# Reading the interface between an antibody and a Pseudomonas immunity protein

The target, an immunity 50 family protein from Pseudomonas: MKFWNELDGSVFLSKVFSTPVPINAIELFGVSIDNDKNNMTIGFDIDEVPDVIPEKWSRTKFNTCRLGLEFGEVRELSMKNIPTSSKLKVEIKKTENSYLVDISTGVSVIRFTAKFVFLRGPTVYFNAERL

The starting antibody Fv: VH: QVQLTESGPGLVAPSQSLSITCTVSGFSLDFYIIHWVRQPPGKGLEWLVVISNFDIKKYNSALKSRLSISKDNSKSQVFLKMNSLQTDDTAMYYCARNRQLEYWGQGTTLTVSS VL: DIELTQSPATLSVTPGDSVSLSCRASQSIQIELHWYQQKSHESPRLLIKYESSLMSGIPSRFSGSGSGTDFTLSINSVETEDFGMYFCQQKNKYQLTFGGGTKLEIK

This is the structural model for those sequences.
Amino acid sequence: MKFWNELDGSVFLSKVFSTPVPINAIELFGVSIDNDKNNMTIGFDIDEVPDVIPEKWSRTKFNTCRLGLEFGEVRELSMKNIPTSSKLKVEIKKTENSYLVDISTGVSVIRFTAKFVFLRGPTVYFNAERL
Amino acid sequence: QVQLTESGPGLVAPSQSLSITCTVSGFSLDFYIIHWVRQPPGKGLEWLVVISNFDIKKYNSALKSRLSISKDNSKSQVFLKMNSLQTDDTAMYYCARNRQLEYWGQGTTLTVSS
Amino acid sequence: DIELTQSPATLSVTPGDSVSLSCRASQSIQIELHWYQQKSHESPRLLIKYESSLMSGIPSRFSGSGSGTDFTLSINSVETEDFGMYFCQQKNKYQLTFGGGTKLEIK
Repeated sequence: MKFWNELDGSVFLSKVFSTPVPINAIELFGVSIDNDKNNMTIGFDIDEVPDVIPEKWSRTKFNTCRLGLEFGEVRELSMKNIPTSSKLKVEIKKTENSYLVDISTGVSVIRFTAKFVFLRGPTVYFNAERL
Repeated sequence: QVQLTESGPGLVAPSQSLSITCTVSGFSLDFYIIHWVRQPPGKGLEWLVVISNFDIKKYNSALKSRLSISKDNSKSQVFLKMNSLQTDDTAMYYCARNRQLEYWGQGTTLTVSS
Repeated sequence: DIELTQSPATLSVTPGDSVSLSCRASQSIQIELHWYQQKSHESPRLLIKYESSLMSGIPSRFSGSGSGTDFTLSINSVETEDFGMYFCQQKNKYQLTFGGGTKLEIK
């Protein structure tokens, strides 16, 4: 998969960005695992910032775009060197019946398969330390 | 379409001040950051400064005392000023957009000569 | 400050050769390494961001690899349009720096 816009739940993403948003490096802020439901949620920031502003953001100061991914029926989860302050490269490969997910830097790794993936957000906020 | 265009004085005497303008079109300075980068003739690239969409500024530490940056979002312009010019400030000056400098202007040549 | 050292300074090759360009950081920059091409009399062009991610419209003969301190740009079967300068670039919280460049020229 090449763009966040290809994921289920991406209708709002497509409304607030004038061009498709490529899947690339992320800055991870949260990982949550619900072992009872076999669900996993990751929260992260991307480099791109919305350029089509809906009314609800017209008075919001922001320089950062935050997304989430919710994964269902997670299997074979491997995590190494998490937490990390490093950006991570995201690869999502759709197979016939599932998604192969690799989120890594070479030394830090989050790798698993999931049956479902759903995009959450975007949301926007201001980070004074961000360029 | 995204465009950046640099404009400046071309030729300036030593010890004078430089003022260069980056005029942008196809996007708003409300949402994008702008870098300034220079390239002396036959040499590599040197990053000078970045200004964010909310006027957060970061400078090349070696040049910080001589540089200032500002912008006017309503005019779609970013302004670079450099004081105390020397002959080794002779270079092509570029503005570029995005955190990873994806869009570049054509550049404007500055020659510092007596 | 993080220093980027590119080697070799010049590569002389025949079209069809495969080449590798090296960029070494003075300290770990994880994946924060980007590659630019600059042809004669042109502005720089972003080829690869985050060590290996090709920009849209860049031919698949270009690839990037590495992490930490050692990075490589590879060109499989060089074409005549590929000759020019290649720069690596990093950015941290404080500074953005370029490597000194590698000139790819026709033998």

Numbering is sequential along each chain. The light chain faced target Asn24, Ala25, Asp47 and the lysine-bearing stretch from Ser86 to Lys89. The heavy chain faced target Asp51, Ile53, Lys61 to Asn63, and the tail from Phe126 to Leu131. The structures and binding effects below, however plausible, were computed and never measured.

## 1. Heavy-chain F31Y and light-chain I31V

The model suggested that this pair left affinity far lower than at the start. Heavy-chain Phe31 had packed against target Asp51 and Ile53, and light-chain Ile31 against target Lys87, Lys89 and Thr105. Valine is one carbon shorter and may have filled that space poorly, but the mutant could not be placed reliably.

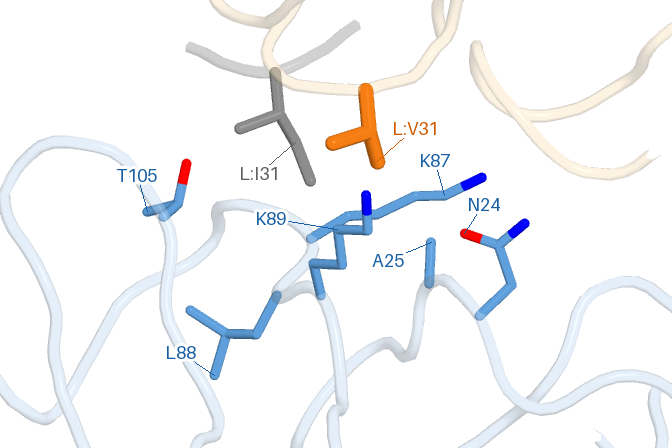
Light-chain I31V near target Lys87, Lys89 and Thr105, with the old side chain gray, the new one orange and target residues blue. Dashes in these pictures mark polar contacts in a single prediction; a bond that most other predictions lack is treated as absent in the text.

## 2. Heavy-chain V50F, light-chain K49Q and S53E

Introduced into the starting design, these substitutions produced a large predicted loss in binding. Heavy-chain Val50 had touched target Leu131, light-chain Lys49 had paired with target Glu48, and light-chain Ser53 had hydrogen-bonded to target Asn24 and Lys89. No dependable complex emerged; larger side chains at 50 and 53 may have crowded the interface.

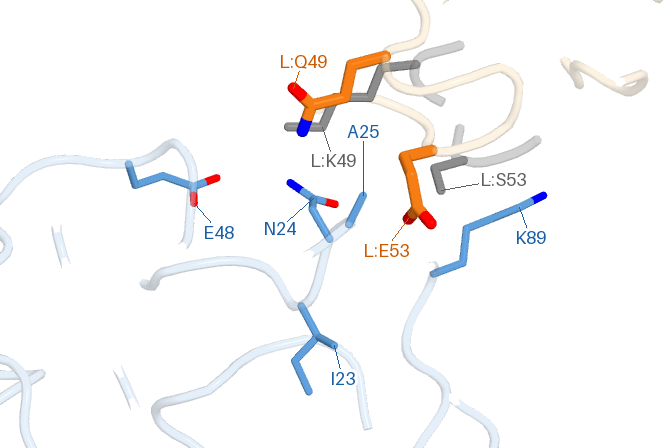
Light-chain S53E and K49Q with target Asn24, Glu48 and Lys89.

## 3. Heavy-chain Q100L, light-chain K49Q and E51Y

This variant was a stronger predicted binder than the starting design and became the running best. Light-chain Gln49 gave up the salt bridge to target Glu48 and packed on target Asn24, as light-chain Tyr50 now did too. Light-chain Tyr51 replaced a salt bridge to target Lys89 with packing. Heavy-chain position 100 only grazed target Asp47, before and after.

Exposed salt bridges often contribute little because water competes for both charges, so packing may have been the better trade. No substitution could be credited alone.

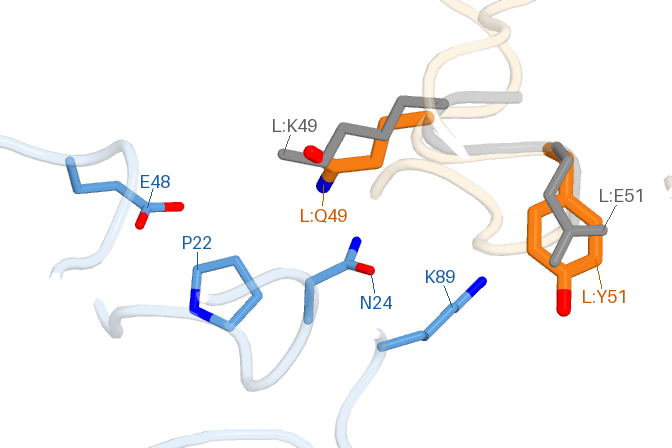
Light-chain K49Q and E51Y with target Asn24, Glu48 and Lys89.

## 4. Heavy-chain L100T and light-chain Q49K

With these applied, predicted binding was reduced. Light-chain Lys49 recovered the salt bridge to target Glu48 in place of packing on Asn24, while heavy-chain Thr100 lost the faint contact with target Asp47. Light-chain Glu32 also paired with target Lys87, but light-chain Lys91 now lay near that same positive charge. Extra salt bridges were evidently not enough.

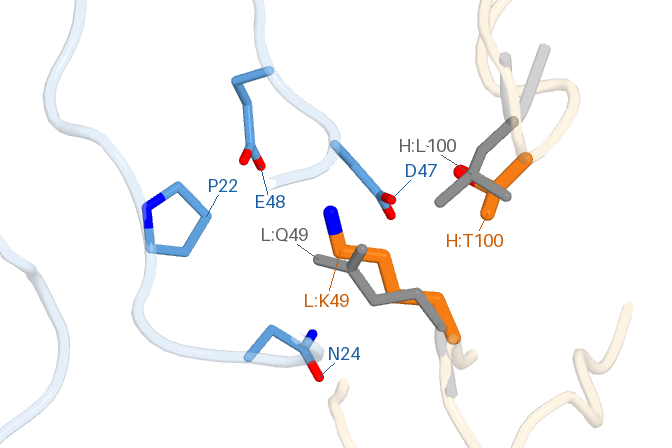
Light-chain Q49K and heavy-chain L100T with target Asn24, Asp47 and Glu48.

## 5. Heavy-chain E102Q and light-chain K91T

With this pair, computed binding improved, and both were carried forward. Heavy-chain position 102 made no lasting target contact in either form, and light-chain Thr91 lost the lysine's marginal touch on target Leu131. That leucine now packed against light-chain Tyr94 instead of heavy-chain Ile33 and Val50. Removing two charges may have helped, but the contacts did not clearly explain the gain.

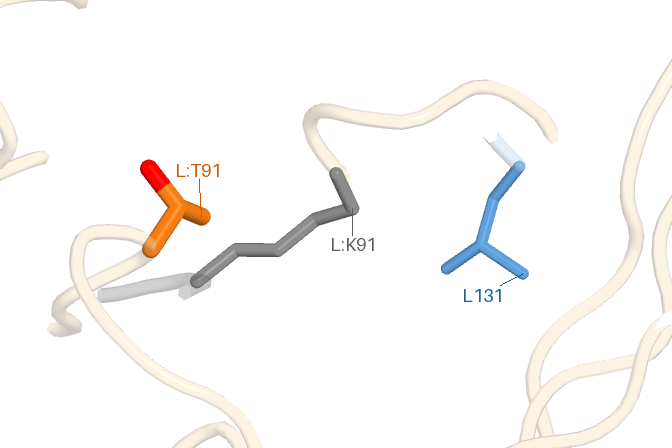
Light-chain K91T with target Leu131.

## 6. Light-chain S52A and S53F

The model suggested that these left affinity far below the running best. Both CDR-L2 serines had hydrogen-bonded to target Lys89, and Ser53 also to target Asn24. Neither alanine nor phenylalanine has a hydroxyl to make those bonds, which may explain why no convincing binding arrangement was found.

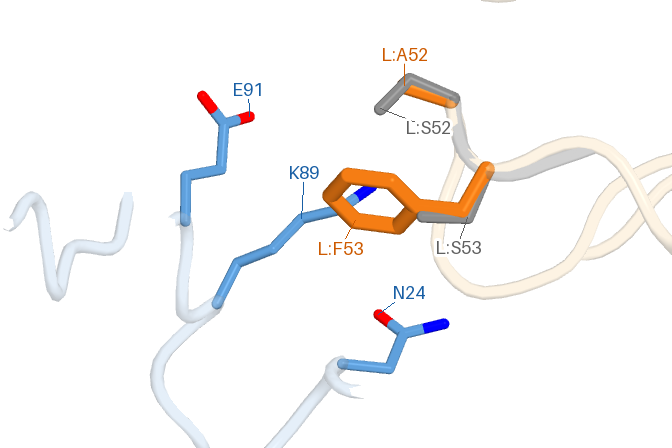
Light-chain S52A and S53F, laid onto the earlier pose, with target Asn24, Lys89 and Glu91.

## 7. Heavy-chain K58L, light-chain I31R and Y50P

Introduced into the running best, these produced a large modelled loss in binding. Light-chain Tyr50 had packed on target Asn24, Ala25, Asp47 and Lys87, hydrogen-bonded to the last two, and bonded through its backbone to target Lys89. Proline lacks both the aromatic ring and the hydroxyl.

Light-chain Arg31 put positive charge where isoleucine had lain against two target lysines, and heavy-chain Leu58 replaced a lysine touching target Leu131. The mutant's placement was too uncertain to separate these effects.

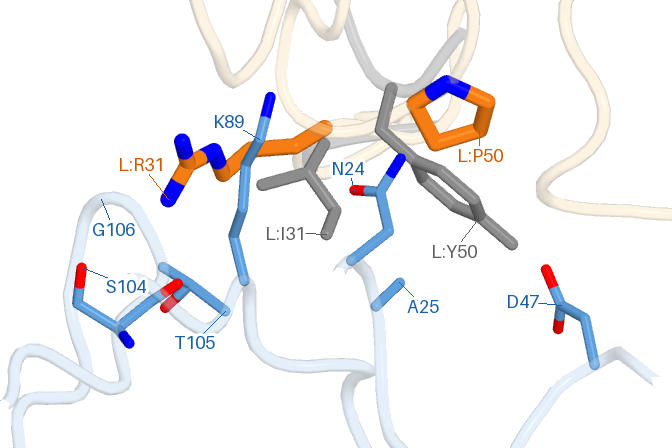
Light-chain Y50P and I31R, laid onto the earlier pose, with target Asn24, Asp47, Lys89 and Thr105.

## 8. Light-chain I31K and Y50I

This variant was a far weaker predicted binder than the running best. The antibody sat differently, and neither new residue kept a stable target contact. Lysine may have been repelled by target Lys87 and Lys89, while isoleucine could not supply the tyrosine's side-chain hydrogen bonds.

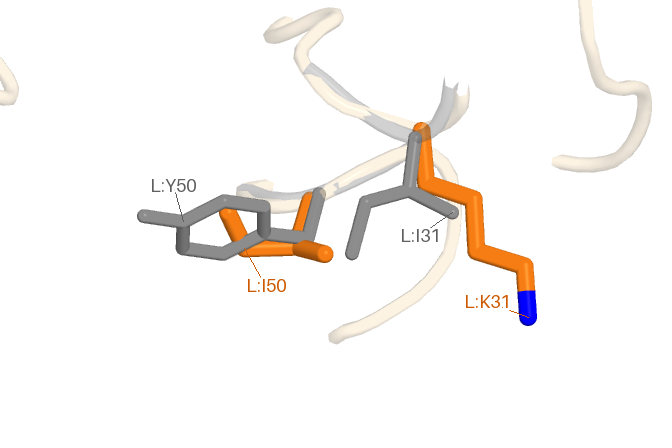
Light-chain Y50I and I31K, with the old binder laid onto the new pose and no target residue close enough to draw.

## 9. Heavy-chain F31Y and I56Q

With these applied, predicted binding was enhanced, giving a new running best. Heavy-chain Tyr31 packed on target Ile53 as phenylalanine had. In CDR-H2, Gln56 exchanged packing on target Leu131 for hydrogen bonds to the backbone of target Ala128 and Arg130, and heavy-chain Val50 regained contact with Leu131.

An amide suits exposed backbone, making Gln56 the likelier contributor, though it was not tested alone. The tolerance of F31Y here also cast suspicion on I31V in mutant 1.

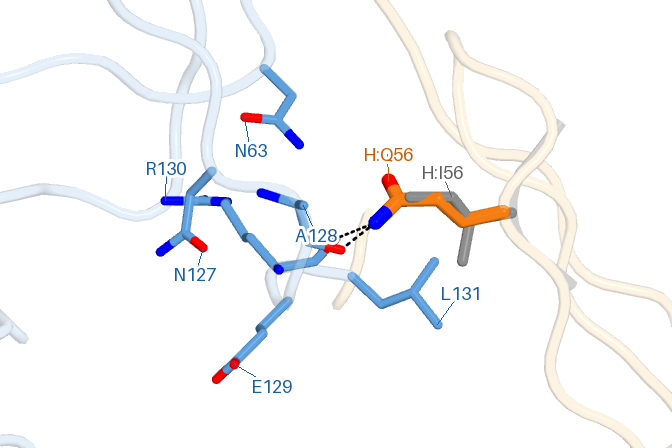
Heavy-chain I56Q with target Ala128, Arg130 and Leu131.

## 10. Heavy-chain S52N and light-chain Q49K

With this pair, computed binding weakened sharply. Heavy-chain Ser52 had only brushed target Leu131, and light-chain Gln49 had packed on target Asn24. The mutant had no reliable placement. Lys49 had been compatible with a defined complex earlier, so the larger asparagine may have shared the blame.

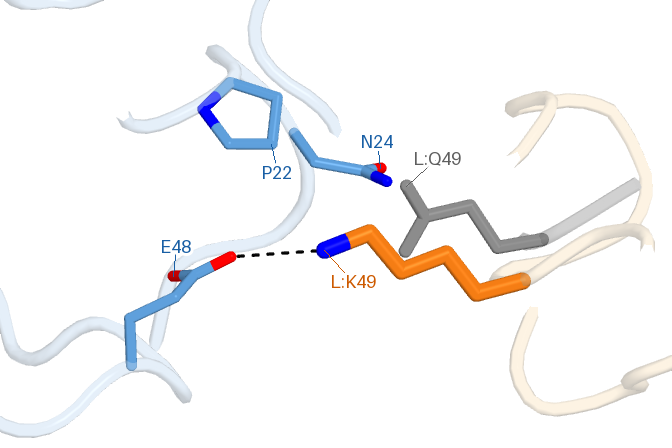
Light-chain Q49K with target Pro22, Asn24 and Glu48.

## 11. Light-chain I31V and Q49K

The model suggested that these left affinity much lower than before, again without a trustworthy complex. Light-chain Ile31 had packed against target Lys87, Leu88, Lys89 and Thr105, and Gln49 against target Asn24. Both mutants carrying I31V fared badly, consistent with a need for isoleucine's full reach, although each included another substitution.

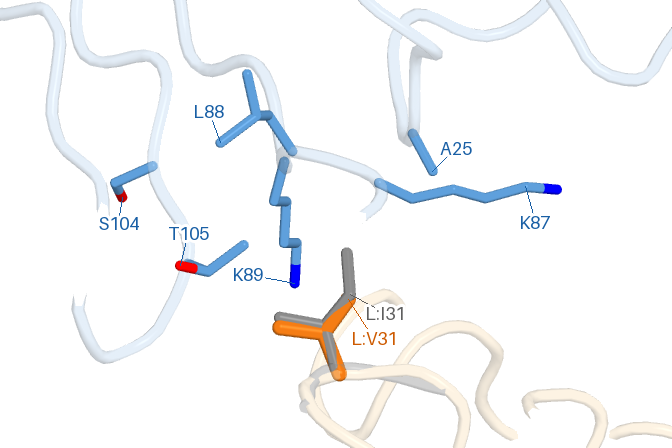
Light-chain I31V, laid onto the earlier pose, with target Lys87, Leu88, Lys89 and Thr105.

## 12. Heavy-chain F54V and K58R, light-chain Y50G

Introduced into the running best, these produced a steep predicted loss in binding. Heavy-chain Phe54 had spanned target Lys61, Phe62, Asn63 and Phe126; valine reached only Phe126. Light-chain Gly50 kept just the backbone bond to target Lys89, while heavy-chain Arg58 preserved packing on target Leu131. Losing two aromatic rings probably outweighed a regained salt bridge between light-chain Glu32 and target Lys87.

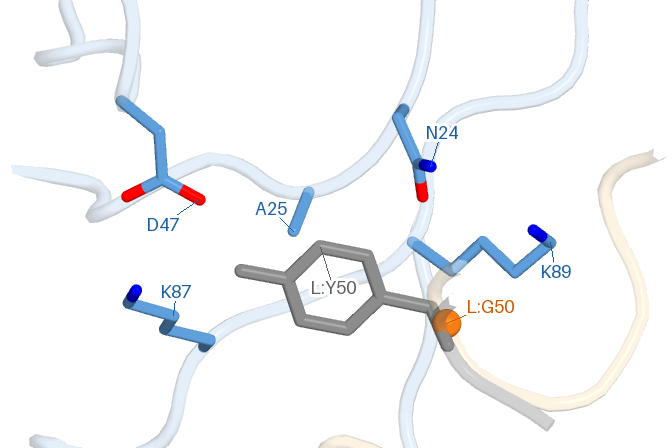
Light-chain Y50G with target Asn24, Ala25, Asp47, Lys87 and Lys89.

## 13. Heavy-chain V50P and N53H, light-chain Y94G

This variant was a much weaker modelled binder than the running best. Heavy-chain His53 hydrogen-bonded to the backbone of target Phe62 and packed on Asn63, both of which asparagine had scarcely reached. However, heavy-chain Pro50 hardly touched target Leu131, and light-chain Gly94 lost it altogether. Uncovering that hydrophobic side chain probably cost more than histidine added.

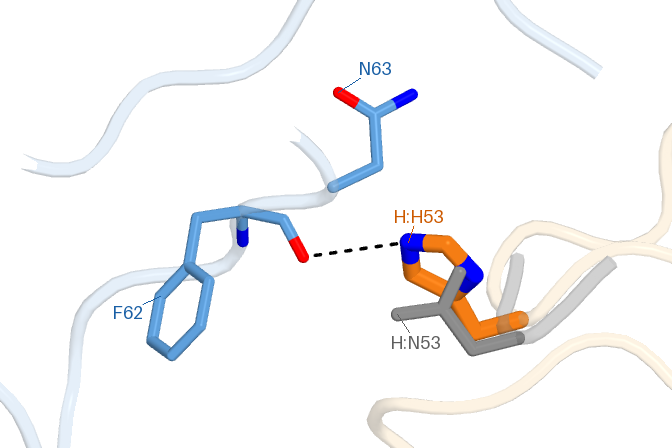
Heavy-chain N53H with target Phe62 and Asn63.

## 14. Heavy-chain V50Y and light-chain S52D

With these applied, predicted binding was greatly reduced, and no credible complex formed. As in mutant 2, an aromatic ring may have been too large for heavy-chain Val50's place against target Leu131. Aspartate could in principle pair with target Lys89, but might not reproduce the geometry of light-chain Ser52's hydrogen bond.

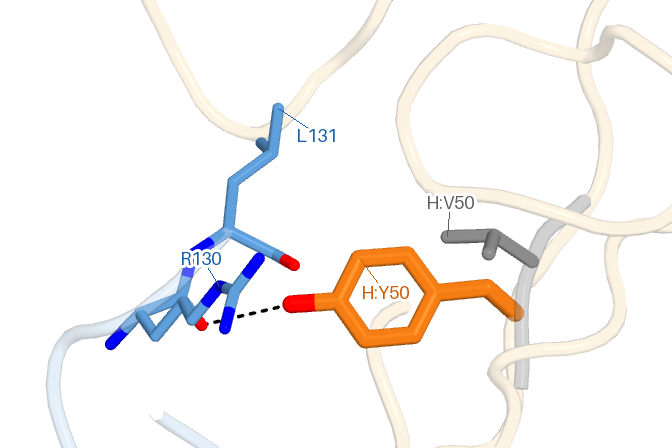
Heavy-chain V50Y with target Arg130 and Leu131.

## 15. Heavy-chain K57S and light-chain Y50S

With this pair, computed binding weakened greatly. Light-chain Ser50 hydrogen-bonded to target Asn24 but lost the tyrosine's packing and its bonds to target Asp47, Lys87 and Lys89. Elsewhere, heavy-chain Gln56 lost its bond to target Arg130. Heavy-chain Lys57 had only skimmed target Leu131, so Y50S was the likelier cause: a hydroxyl apparently could not suffice without the ring.

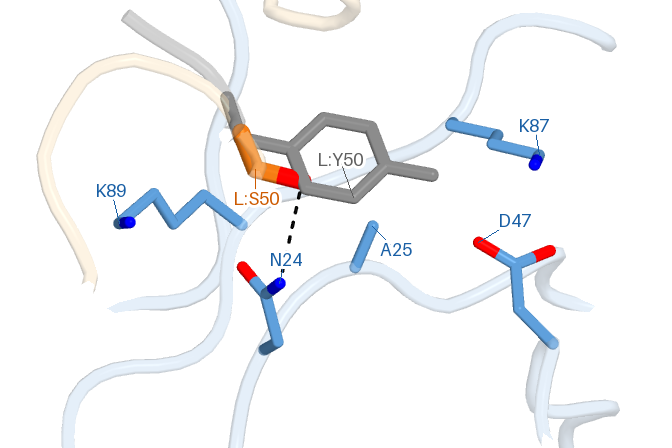
Light-chain Y50S with target Asn24, Ala25, Asp47, Lys87 and Lys89.

## The final design and what the target wants

Mutant 9 was the best overall: VH: QVQLTESGPGLVAPSQSLSITCTVSGFSLDYYIIHWVRQPPGKGLEWLVVISNFDQKKYNSALKSRLSISKDNSKSQVFLKMNSLQTDDTAMYYCARNRLLQYWGQGTTLTVSS VL: DIELTQSPATLSVTPGDSVSLSCRASQSIQIELHWYQQKSHESPRLLIQYYSSLMSGIPSRFSGSGSGTDFTLSINSVETEDFGMYFCQQTNKYQLTFGGGTKLEIK

It carried heavy-chain F31Y, I56Q, Q100L and E102Q, and light-chain K49Q, E51Y and K91T. It was predicted to bind far better than the start, with moderate confidence in the interface.

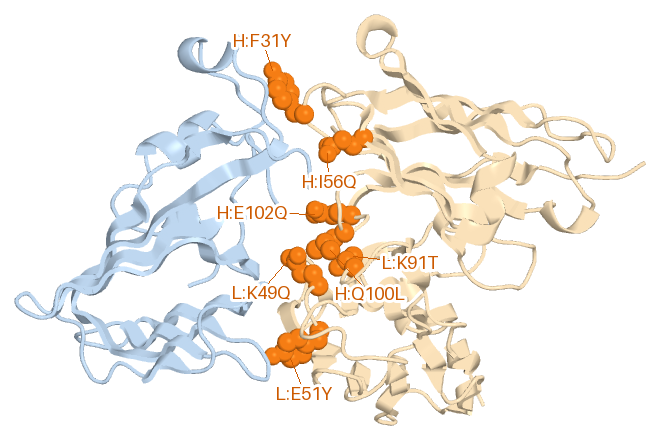
The final complex, target pale blue and binder pale orange, with side chains that differ from the start as orange spheres.

Substitutions always came in groups, so individual preferences remain inferences. On the light chain, the predictions favor Tyr50 for packing and hydrogen bonding among target Asn24, Asp47 and Lys87. They also favor hydrophobic Ile31 and aromatic Tyr51 against target Lys89, small hydroxyls at 52 and 53, and neutral Gln49 beside target Asn24.

On the heavy chain, they favor aromatic Phe54 across target Phe62 and Phe126, an amide at 56 for the tail's backbone, and tyrosines at 31 and 32 against target Ile53 and Asp51. Compact heavy-chain Val50 and light-chain Tyr94 should keep target Leu131 covered.

The predictions argue against shrinking the contact aromatics, shortening light-chain Ile31 or making it positive, putting a bulky ring or proline at heavy-chain 50, and giving up packing merely to gain a salt bridge.